Student: The target is a probable molybdenum cofactor guanylyltransferase from Eubacteriales: MYKKERYSAVILAGGKSSRMKTNKAMLNLHGKSLLQIIVDQLTPFFEEILLISNDPDYYRQFGLPIYGDLFANRGPLAGIHAGLEHISGKGAFFIACDMPFFSPLLAGELLAELGQYQVVVPQKGRFLQPLHAAYRKDCLPFIEQTLYSERAKIISFFDLVQVKYYDMNQHPEYNWDRIFFNVNTPEEYRSALLLKEQG

The starting design is an 89-residue minibinder: MSEEDDREIDRILDEMEEVLRRLIEREARKEASGESPAESAQNKQRIYRYAIALIRAFREEGNPALLLGILDVNDPEFMRLRERLIKLQ

This is the structural model for those sequences.
């Protein structure tokens, strides 16, 4: 059997967007919600897919285990903490629900490095994409230390663990702007539809 | 999963790598002939090489999550192999 070490997938679903009147994870893209597009792509390759949300009733239709975070108002790091706390394996691919054009190929490459590194995160210049990244579960003590110190930025714990910065400048085949495009407004949603059309 | 399933997975992965190698050669020919812009052909070749690398990493490590990247290859022959592979899971 090919399964030796298993990684999970964790989808980070935020609360209501103030710039949109509806939950952005439920916006329609080519006949599916943004969240359903992500779930459909992950399902064949992950035996465990978790959803992190403090509004579980809204996402019940997807049939995924749903967990809230323990650190109210501490931002996305609290979501990463909740994901790692609840996975059964040693690490996970994390994806924000508002990136409908995420790259399965890039995600696979990030996961391939997780045997050597506790965090594998895309980087372009000074910019990081920590919500399209791979994390090992053994980051938990350092994440908790950071959350208790009132420093809730995701990158605050990176100095405490082994991090691989995946340099996107060395990988021109990836369209950074398309892959990490966040849908936060109706205008951005319409723009995302045009990007999906081109490929 | 049975030992027969593992052999079928290996056969499918062998075929996938062969299709990817042919796609790389095709893009190289399109670049050389001017049929495709150099940047576009080179980017496709990189994508196919990364897919090969992920298949090989899966064969060494056994973690099916490593195969996630095969979703980015849109060649019809490759997509049929992908569907067969997914059915075995």
């Amino acid at each position: 059997m090919y399964k030796k070490e298993r990684y999970s997938a964790v989808i980070l679903a935020g609360g209501k967007s103030s710039r949109m009147k509806t939950n952005k994870a439920m916006l329609n893209l080519h006949g599916k919600s943004l969240l359903q597009i992500i779930v459909d792509q992950l399902t064949p390759f992950f035996e465990e897919i978790l959803l992190i949300s403090n509004d579980p009733d809204y996402y019940r239709q997807f049939g995924l285990p749903i967990y809230g975070d323990l650190f109210a108002n501490r931002g996305p790091l609290a979501g990463i903490h909740a994901g790692l706390e609840h996975i059964s394996g040693k690490g996970a691919f994390f994806i924000a629900c508002d990136m409908p054009f995420f790259s399965p190929l890039l995600a696979g490459e990030l996961l391939a490095e997780l045997g050597q590194y506790q965090v594998v995160v895309p980087q372009k210049g000074r910019f990081l994409q920590p919500l399209h990244a791979a994390y090992r579960k053994d980051c938990l003590p350092f994440i908790e230390q950071t959350l208790y110190s009132e420093r809730a930025k995701i990158i605050s714990f990176f100095d405490l663990v082994q991090v691989k910065y995946y340099d996107m400048n060395q990988h021109p085949e990836y369209n950074w702007d398309r892959i990490f495009f966040n849908v936060n407004t109706p205008e951005e949603y319409r723009s995302a539809l045009l990007l999906k059309e081109q490929g | 999963m049975s030992e027969e399933d593992d052999r079928e997975i290996d056969r499918i992965l062998d075929e996938m790598e062969e299709v990817l190698r042919r796609l790389i050669e095709r893009e190289a020919r399109k670049e050389a002939s001017g049929e495709s812009p150099a940047e576009s052909a080179q980017n496709k070749q990189r994508i196919y090489r990364y897919a090969i690398a992920l298949i090989r990493a899966f064969r060494e490590e056994g973690n099916p999550a490593l195969l996630l990247g095969i979703l980015d290859v849109n060649d019809p022959e490759f997509m049929r192999l992908r569907e067969r592979l997914i059915k075995l899971q």

Where do they meet?

Tutor: Binder helix 3 lies against a hydrophobic patch formed by target L42, F45, F46 and P104. Helix 2 runs past target L105 and the acidic E109 and E173, while helices 1 and 2 both meet Y2 near the target's N-terminus. All structures and binding outcomes here are computed, and none is measured. Each trial makes one or more replacements in the best design so far, called the parent, and is compared with it.

Student: What does Q89L do in the first trial?

Tutor: It is predicted to bind better. Glutamine at the binder's C-terminus only grazes target P44, whereas leucine rests against target F45, plausibly a better partner for that nonpolar ring. Binder P64 also gains contact with F45, while binder Y50 loses its packing against target H171. Q89L is carried forward.

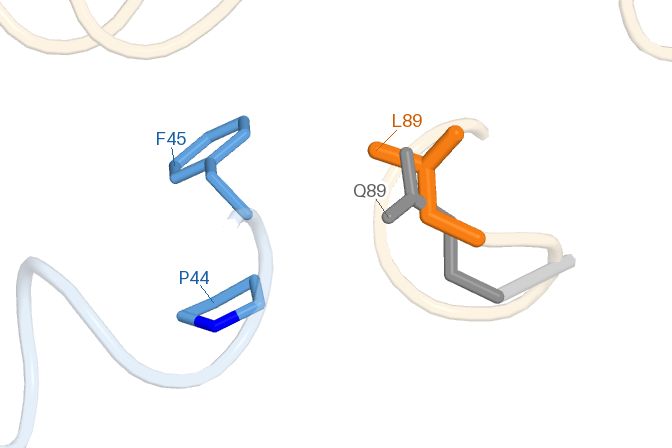
Q89L beside target P44 and F45, with the old side chain gray, the new one orange and target residues blue. Here and below, any dashes link polar atoms that lie close in one sampled model; the description keeps to bonds found in a majority of the models.

Student: What about F58I?

Tutor: Predicted binding is far worse. F58, in binder helix 2, lies against target Y2, and with isoleucine the binder cannot be placed reliably. A branched aliphatic side chain may be a poor substitute for a flat ring beside tyrosine.

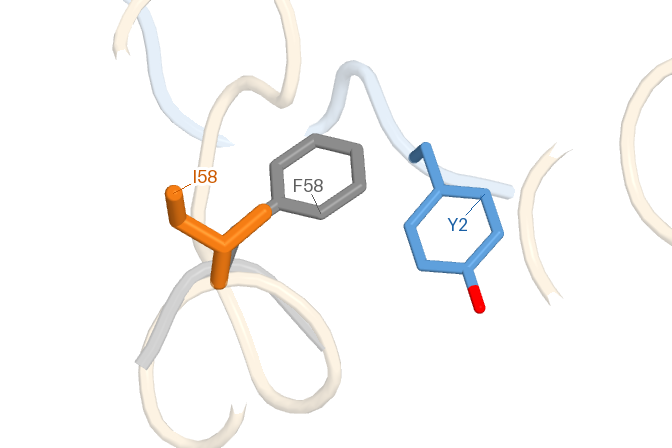
F58I overlaid on the parent's pose, near target Y2.

Student: And F58M?

Tutor: This is also predicted to bind far worse. Methionine is flexible and unbranched, yet no dependable complex emerges. That suggests the contact with target Y2 needs phenylalanine's shape or aromatic character as well as hydrophobicity.

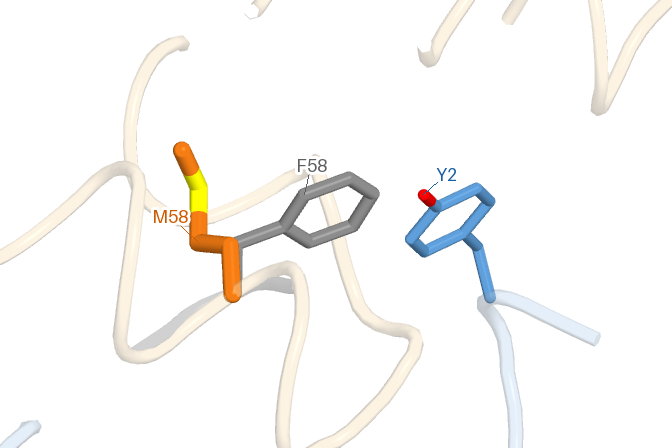
F58M overlaid on the parent's pose, near target Y2.

Student: How does A51D fare?

Tutor: The modelled interface deteriorates sharply. A51 in helix 2 just brushes target L105, and the variant has no trustworthy placement. Aspartate probably brings unwelcome bulk and charge next to that leucine.

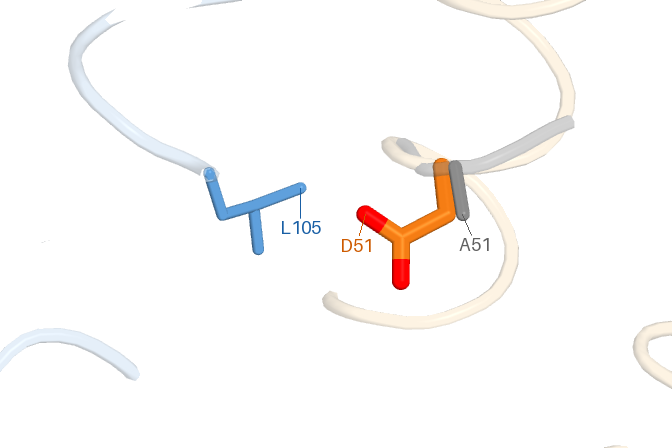
A51D superimposed on the parent's pose, beside target L105.

Student: What happens with L71Y?

Tutor: Predicted binding is essentially unchanged, so the parent keeps L71. This helix 3 leucine touches target Q41, F45 and P104. Tyrosine retains F45 and P104 and exchanges Q41 for P44, while binder P64 loses contact with F45. The position seems to have room for a ring without profiting from it.

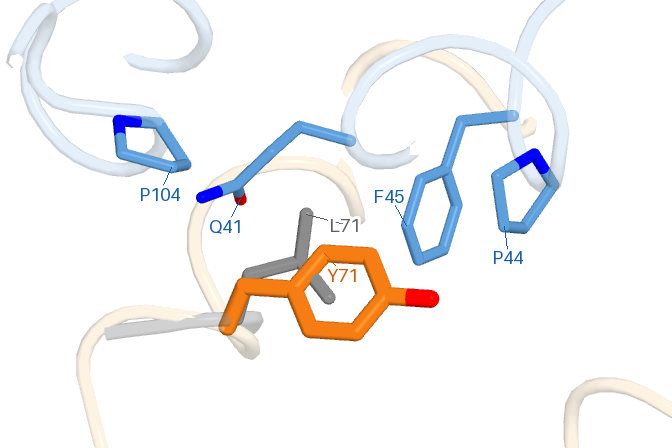
L71Y among target Q41, P44, F45 and P104.

Student: And F58M together with L67Y?

Tutor: The pair is predicted to bind far worse. In the parent, F58 meets target Y2 and L67 in helix 3 meets target F45, but the variant's arrangement is uncertain. Since F58M alone causes a large decline, this says little about tyrosine at 67.

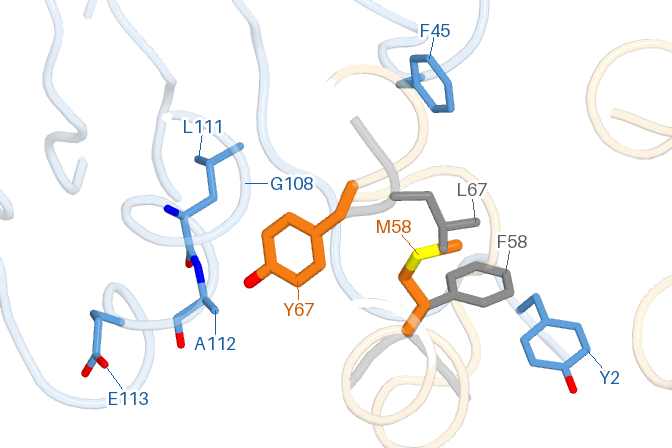
F58M and L67Y overlaid on the parent's pose, with target residues including Y2, F45, L111 and A112.

Student: What comes of D10A with F58A?

Tutor: Expected binding falls steeply, and the binder finds no reliable seat. D10 in helix 1 touches and hydrogen-bonds to target Y2, which F58 also contacts. The alanines remove both the carboxylate and the ring, probably leaving Y2 poorly held, though their effects cannot be separated.

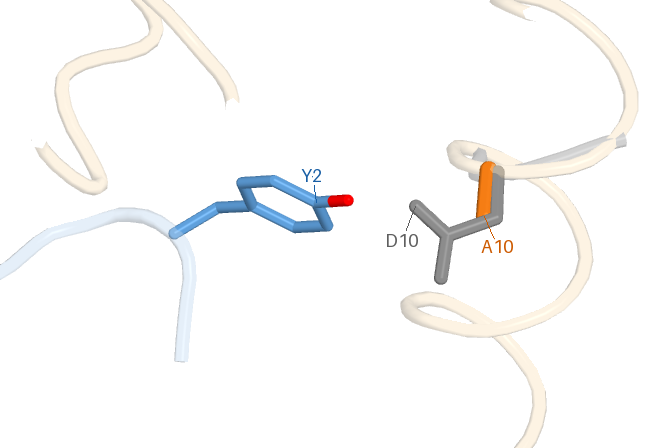
D10A overlaid on the parent's pose, near target Y2.

Student: What does N63R do?

Tutor: It is predicted to bind worse. N63, in the loop before binder helix 3, lies along target E5, R6 and Y7 and hydrogen-bonds to the E5 backbone. Arginine keeps those neighbours and forms a salt bridge with E5, but loses the backbone bond and puts positive charge near R6. A compact, neutral amide may simply fit this stretch better.

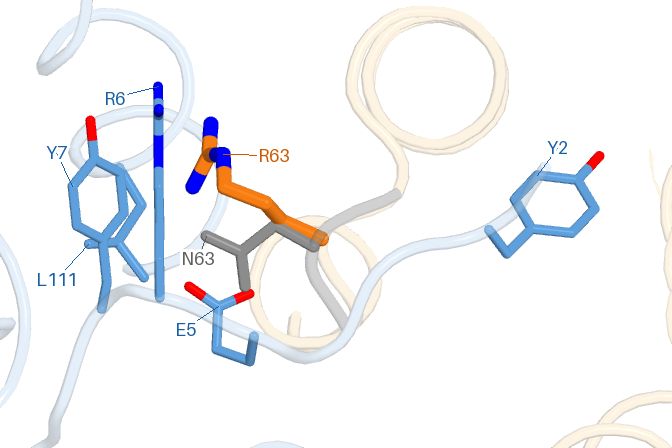
N63R with target Y2, E5, R6, Y7 and L111.

Student: How about L68E?

Tutor: The modelled interface deteriorates greatly. L68 in helix 3 nestles among target L42, F45, F46 and P104, and with glutamate no bound arrangement is convincing. Burying a carboxylate in this nonpolar hollow would likely strip away its water with little compensation.

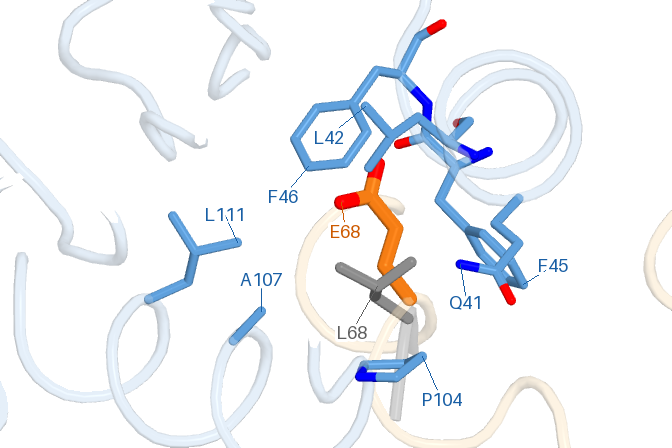
L68E superimposed on the parent's pose, with target residues including L42, F45, F46 and P104.

Student: And L68F?

Tutor: Predicted binding is worse. Phenylalanine keeps leucine's partners and also reaches target Q41, F93, F102 and A107. Elsewhere, binder D6 gains contact with target M1, but binder P64 and L89 both lose target F45. The ring may overfill the hollow and disturb the surrounding fit, so touching more residues need not help.

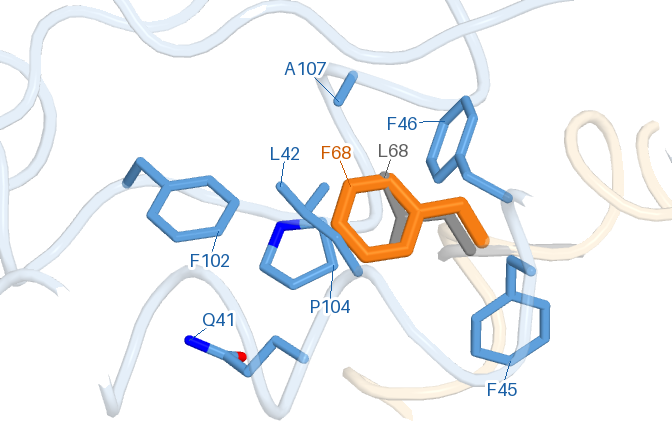
L68F among target Q41, L42, F45, F46, F102, P104 and A107.

Student: What is the result for N63K?

Tutor: This variant is predicted to bind far worse. It cannot be positioned with confidence, so there is nothing to compare with asparagine's contacts along target E5, R6 and Y7. As with arginine, a long, positive side chain seems ill suited here.

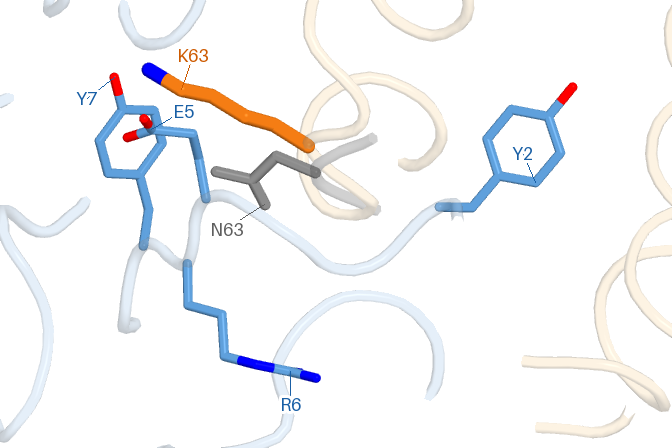
N63K overlaid on the parent's pose, near target Y2, E5, R6 and Y7.

Student: What about D6E with R46K?

Tutor: The modelled interface improves greatly, and both replacements join Q89L in the parent. In helix 1, D6 only skims target M1 and Y2, whereas the longer glutamate settles against Y2, although binder D10 loses its packing there. In helix 2, R46 touches target P172 and E173, while lysine gives up P172 and forms a salt bridge with E173. Both replacements preserve charge, so reach and geometry probably matter, but neither can be credited alone.

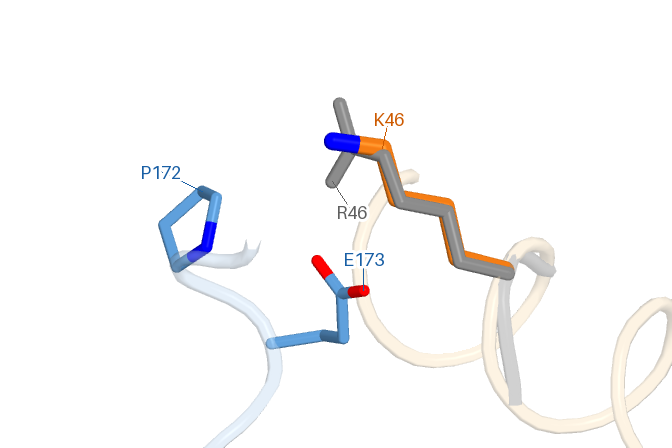
R46K beside target P172 and E173.

Student: How does A51V compare with that parent?

Tutor: It is predicted to bind worse. Valine makes fuller contact with target L105 than alanine does, and binder L68 gains target A107. However, L68 loses target L42, binder Y50 loses target Y174, and binder D72 loses its hydrogen bond to target S103. Taken with A51D, this suggests that position 51 must stay small for its neighbours to seat well.

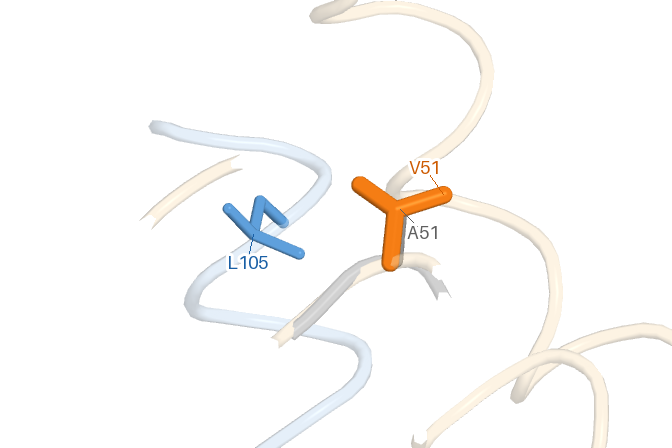
A51V beside target L105.

Student: And E61Q with L89V?

Tutor: Together they are predicted to bind far worse. In this parent, L89 rests on target F45 and its backbone hydrogen-bonds to target K4. Valine loses both and merely grazes target R6. At the end of helix 2, E61Q trades a faint contact with target R6 for faint ones with K4, E5 and A112. The backbone hydrogen bond between binder G62 and target K3 also disappears. The hold on the target's N-terminal segment seems to loosen, and either replacement could contribute.

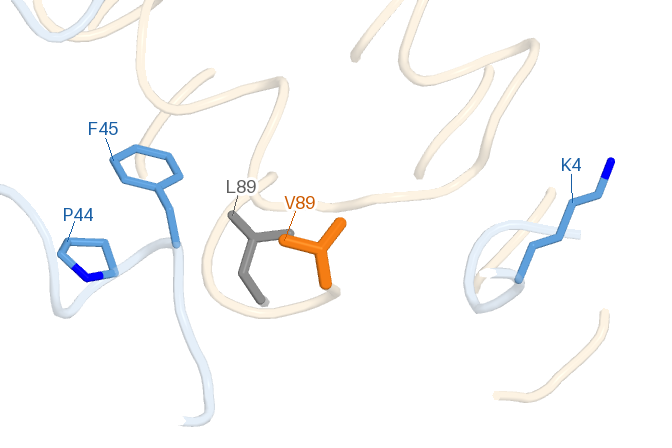
L89V with target K4, P44 and F45.

Student: What does L89I do?

Tutor: The modelled interface deteriorates. Isoleucine still touches target F45, but the backbone hydrogen bond to target K4 is gone. Branching next to the backbone, which valine shares, may position the binder's end less favorably.

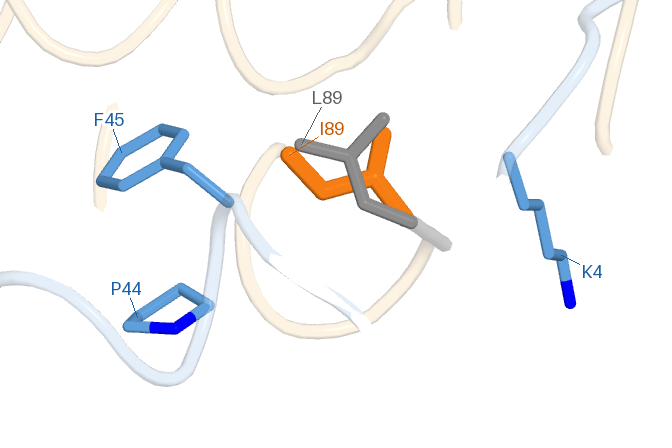
L89I with target K4, P44 and F45.

Student: How about N63L?

Tutor: Predicted binding is far worse, with no dependable placement. Here the parent's N63 touches target R6 and Y7 without the earlier bond to E5, so that bond cannot be the whole explanation. Leucine is neutral and close to asparagine in size, which suggests that polarity matters along with compactness.

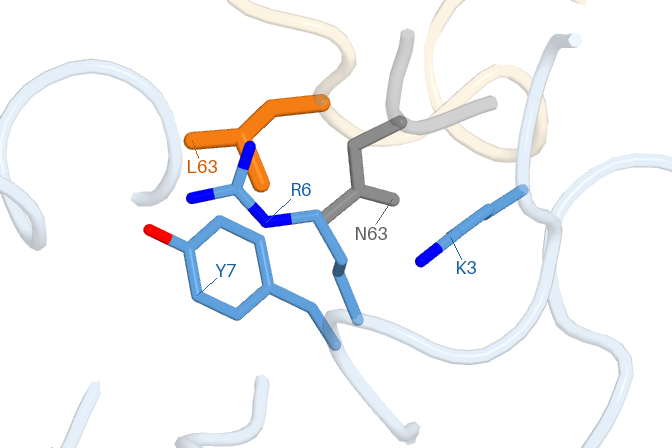
N63L overlaid on the parent's pose, near target K3, R6 and Y7.

Student: What does L68F do in the parent carrying E6 and K46?

Tutor: This time it is predicted to bind far worse. The ring again adds target Q41, F93, F102 and A107 to leucine's partners, while binder L54 loses contact with target E109. Crowding remains plausible, but the contacts do not explain why the decline is larger.

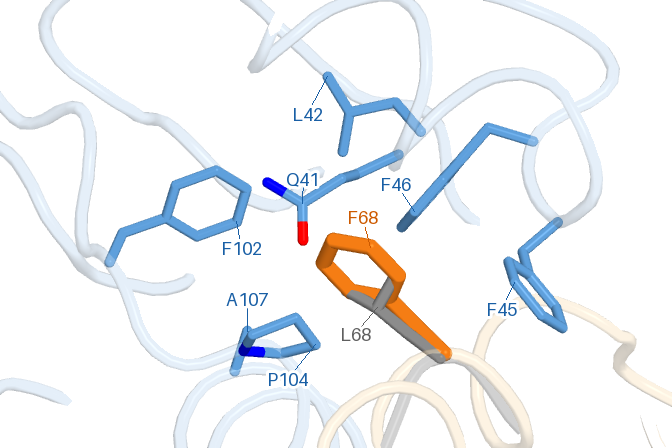
L68F among target Q41, L42, F45, F46, F102, P104 and A107.

Student: And Y50K?

Tutor: It is predicted to bind far better and is carried forward. Y50 in helix 2 lies against target L105, E109, E173 and Y174 and hydrogen-bonds to H171 and E173. Lysine keeps the packing with L105, E109 and Y174, forms salt bridges with E109 and E173, and hydrogen-bonds to target Y166 and H171. Its hydrocarbon stem seems to stand in for the ring while its positive tip suits the acidic surroundings. The gain comes even though binder K46 loses its own salt bridge to E173.

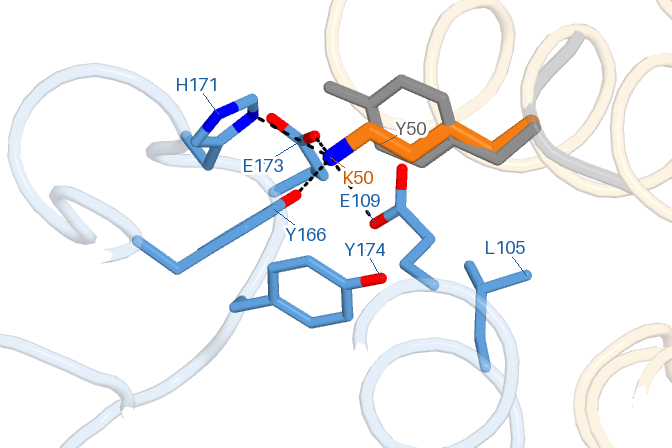
Y50K among target L105, E109, Y166, H171, E173 and Y174.

Student: Which design ranks best overall?

Tutor: The one with D6E, R46K, Y50K and Q89L, which is predicted to bind far better than the start. Its sequence is: MSEEDEREIDRILDEMEEVLRRLIEREARKEASGESPAESAQNKQKIYRKAIALIRAFREEGNPALLLGILDVNDPEFMRLRERLIKLL

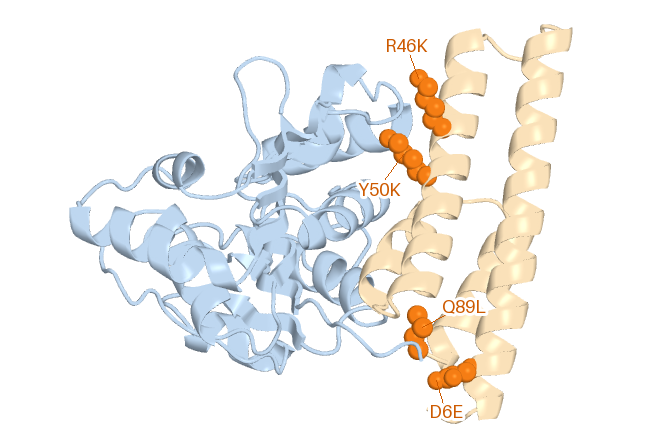
The whole final complex, with the target pale blue, the binder pale orange and side chains that differ from the start as orange spheres.

Student: So what does this target want from a binder?

Tutor: The predictions favor lysine at binder position 50, where it pairs with target E109 and E173. Around target Y2, they favor keeping the aromatic F58, with binder E6, I9 and D10 alongside. E6 and K46 are supported only as a pair.

On the hydrophobic patch around target F45, they favor leucine at binder positions 68 and 89, while 71 accepts leucine or tyrosine. Binder position 51 does best as a small alanine, and 63 as a compact, polar asparagine. The final model also keeps backbone hydrogen bonds from binder G62 and A65 to target K3 and F45, and bonds from binder D72 to target S103 and L105, though no trial replaces those binder residues.

They disfavor losing the ring at 58, adding bulk at 51, placing a negative charge or a ring at 68, using long positive or nonpolar side chains at 63, and branching near the backbone at 89. Matching each site's shape and chemistry appears to count for more than adding contacts.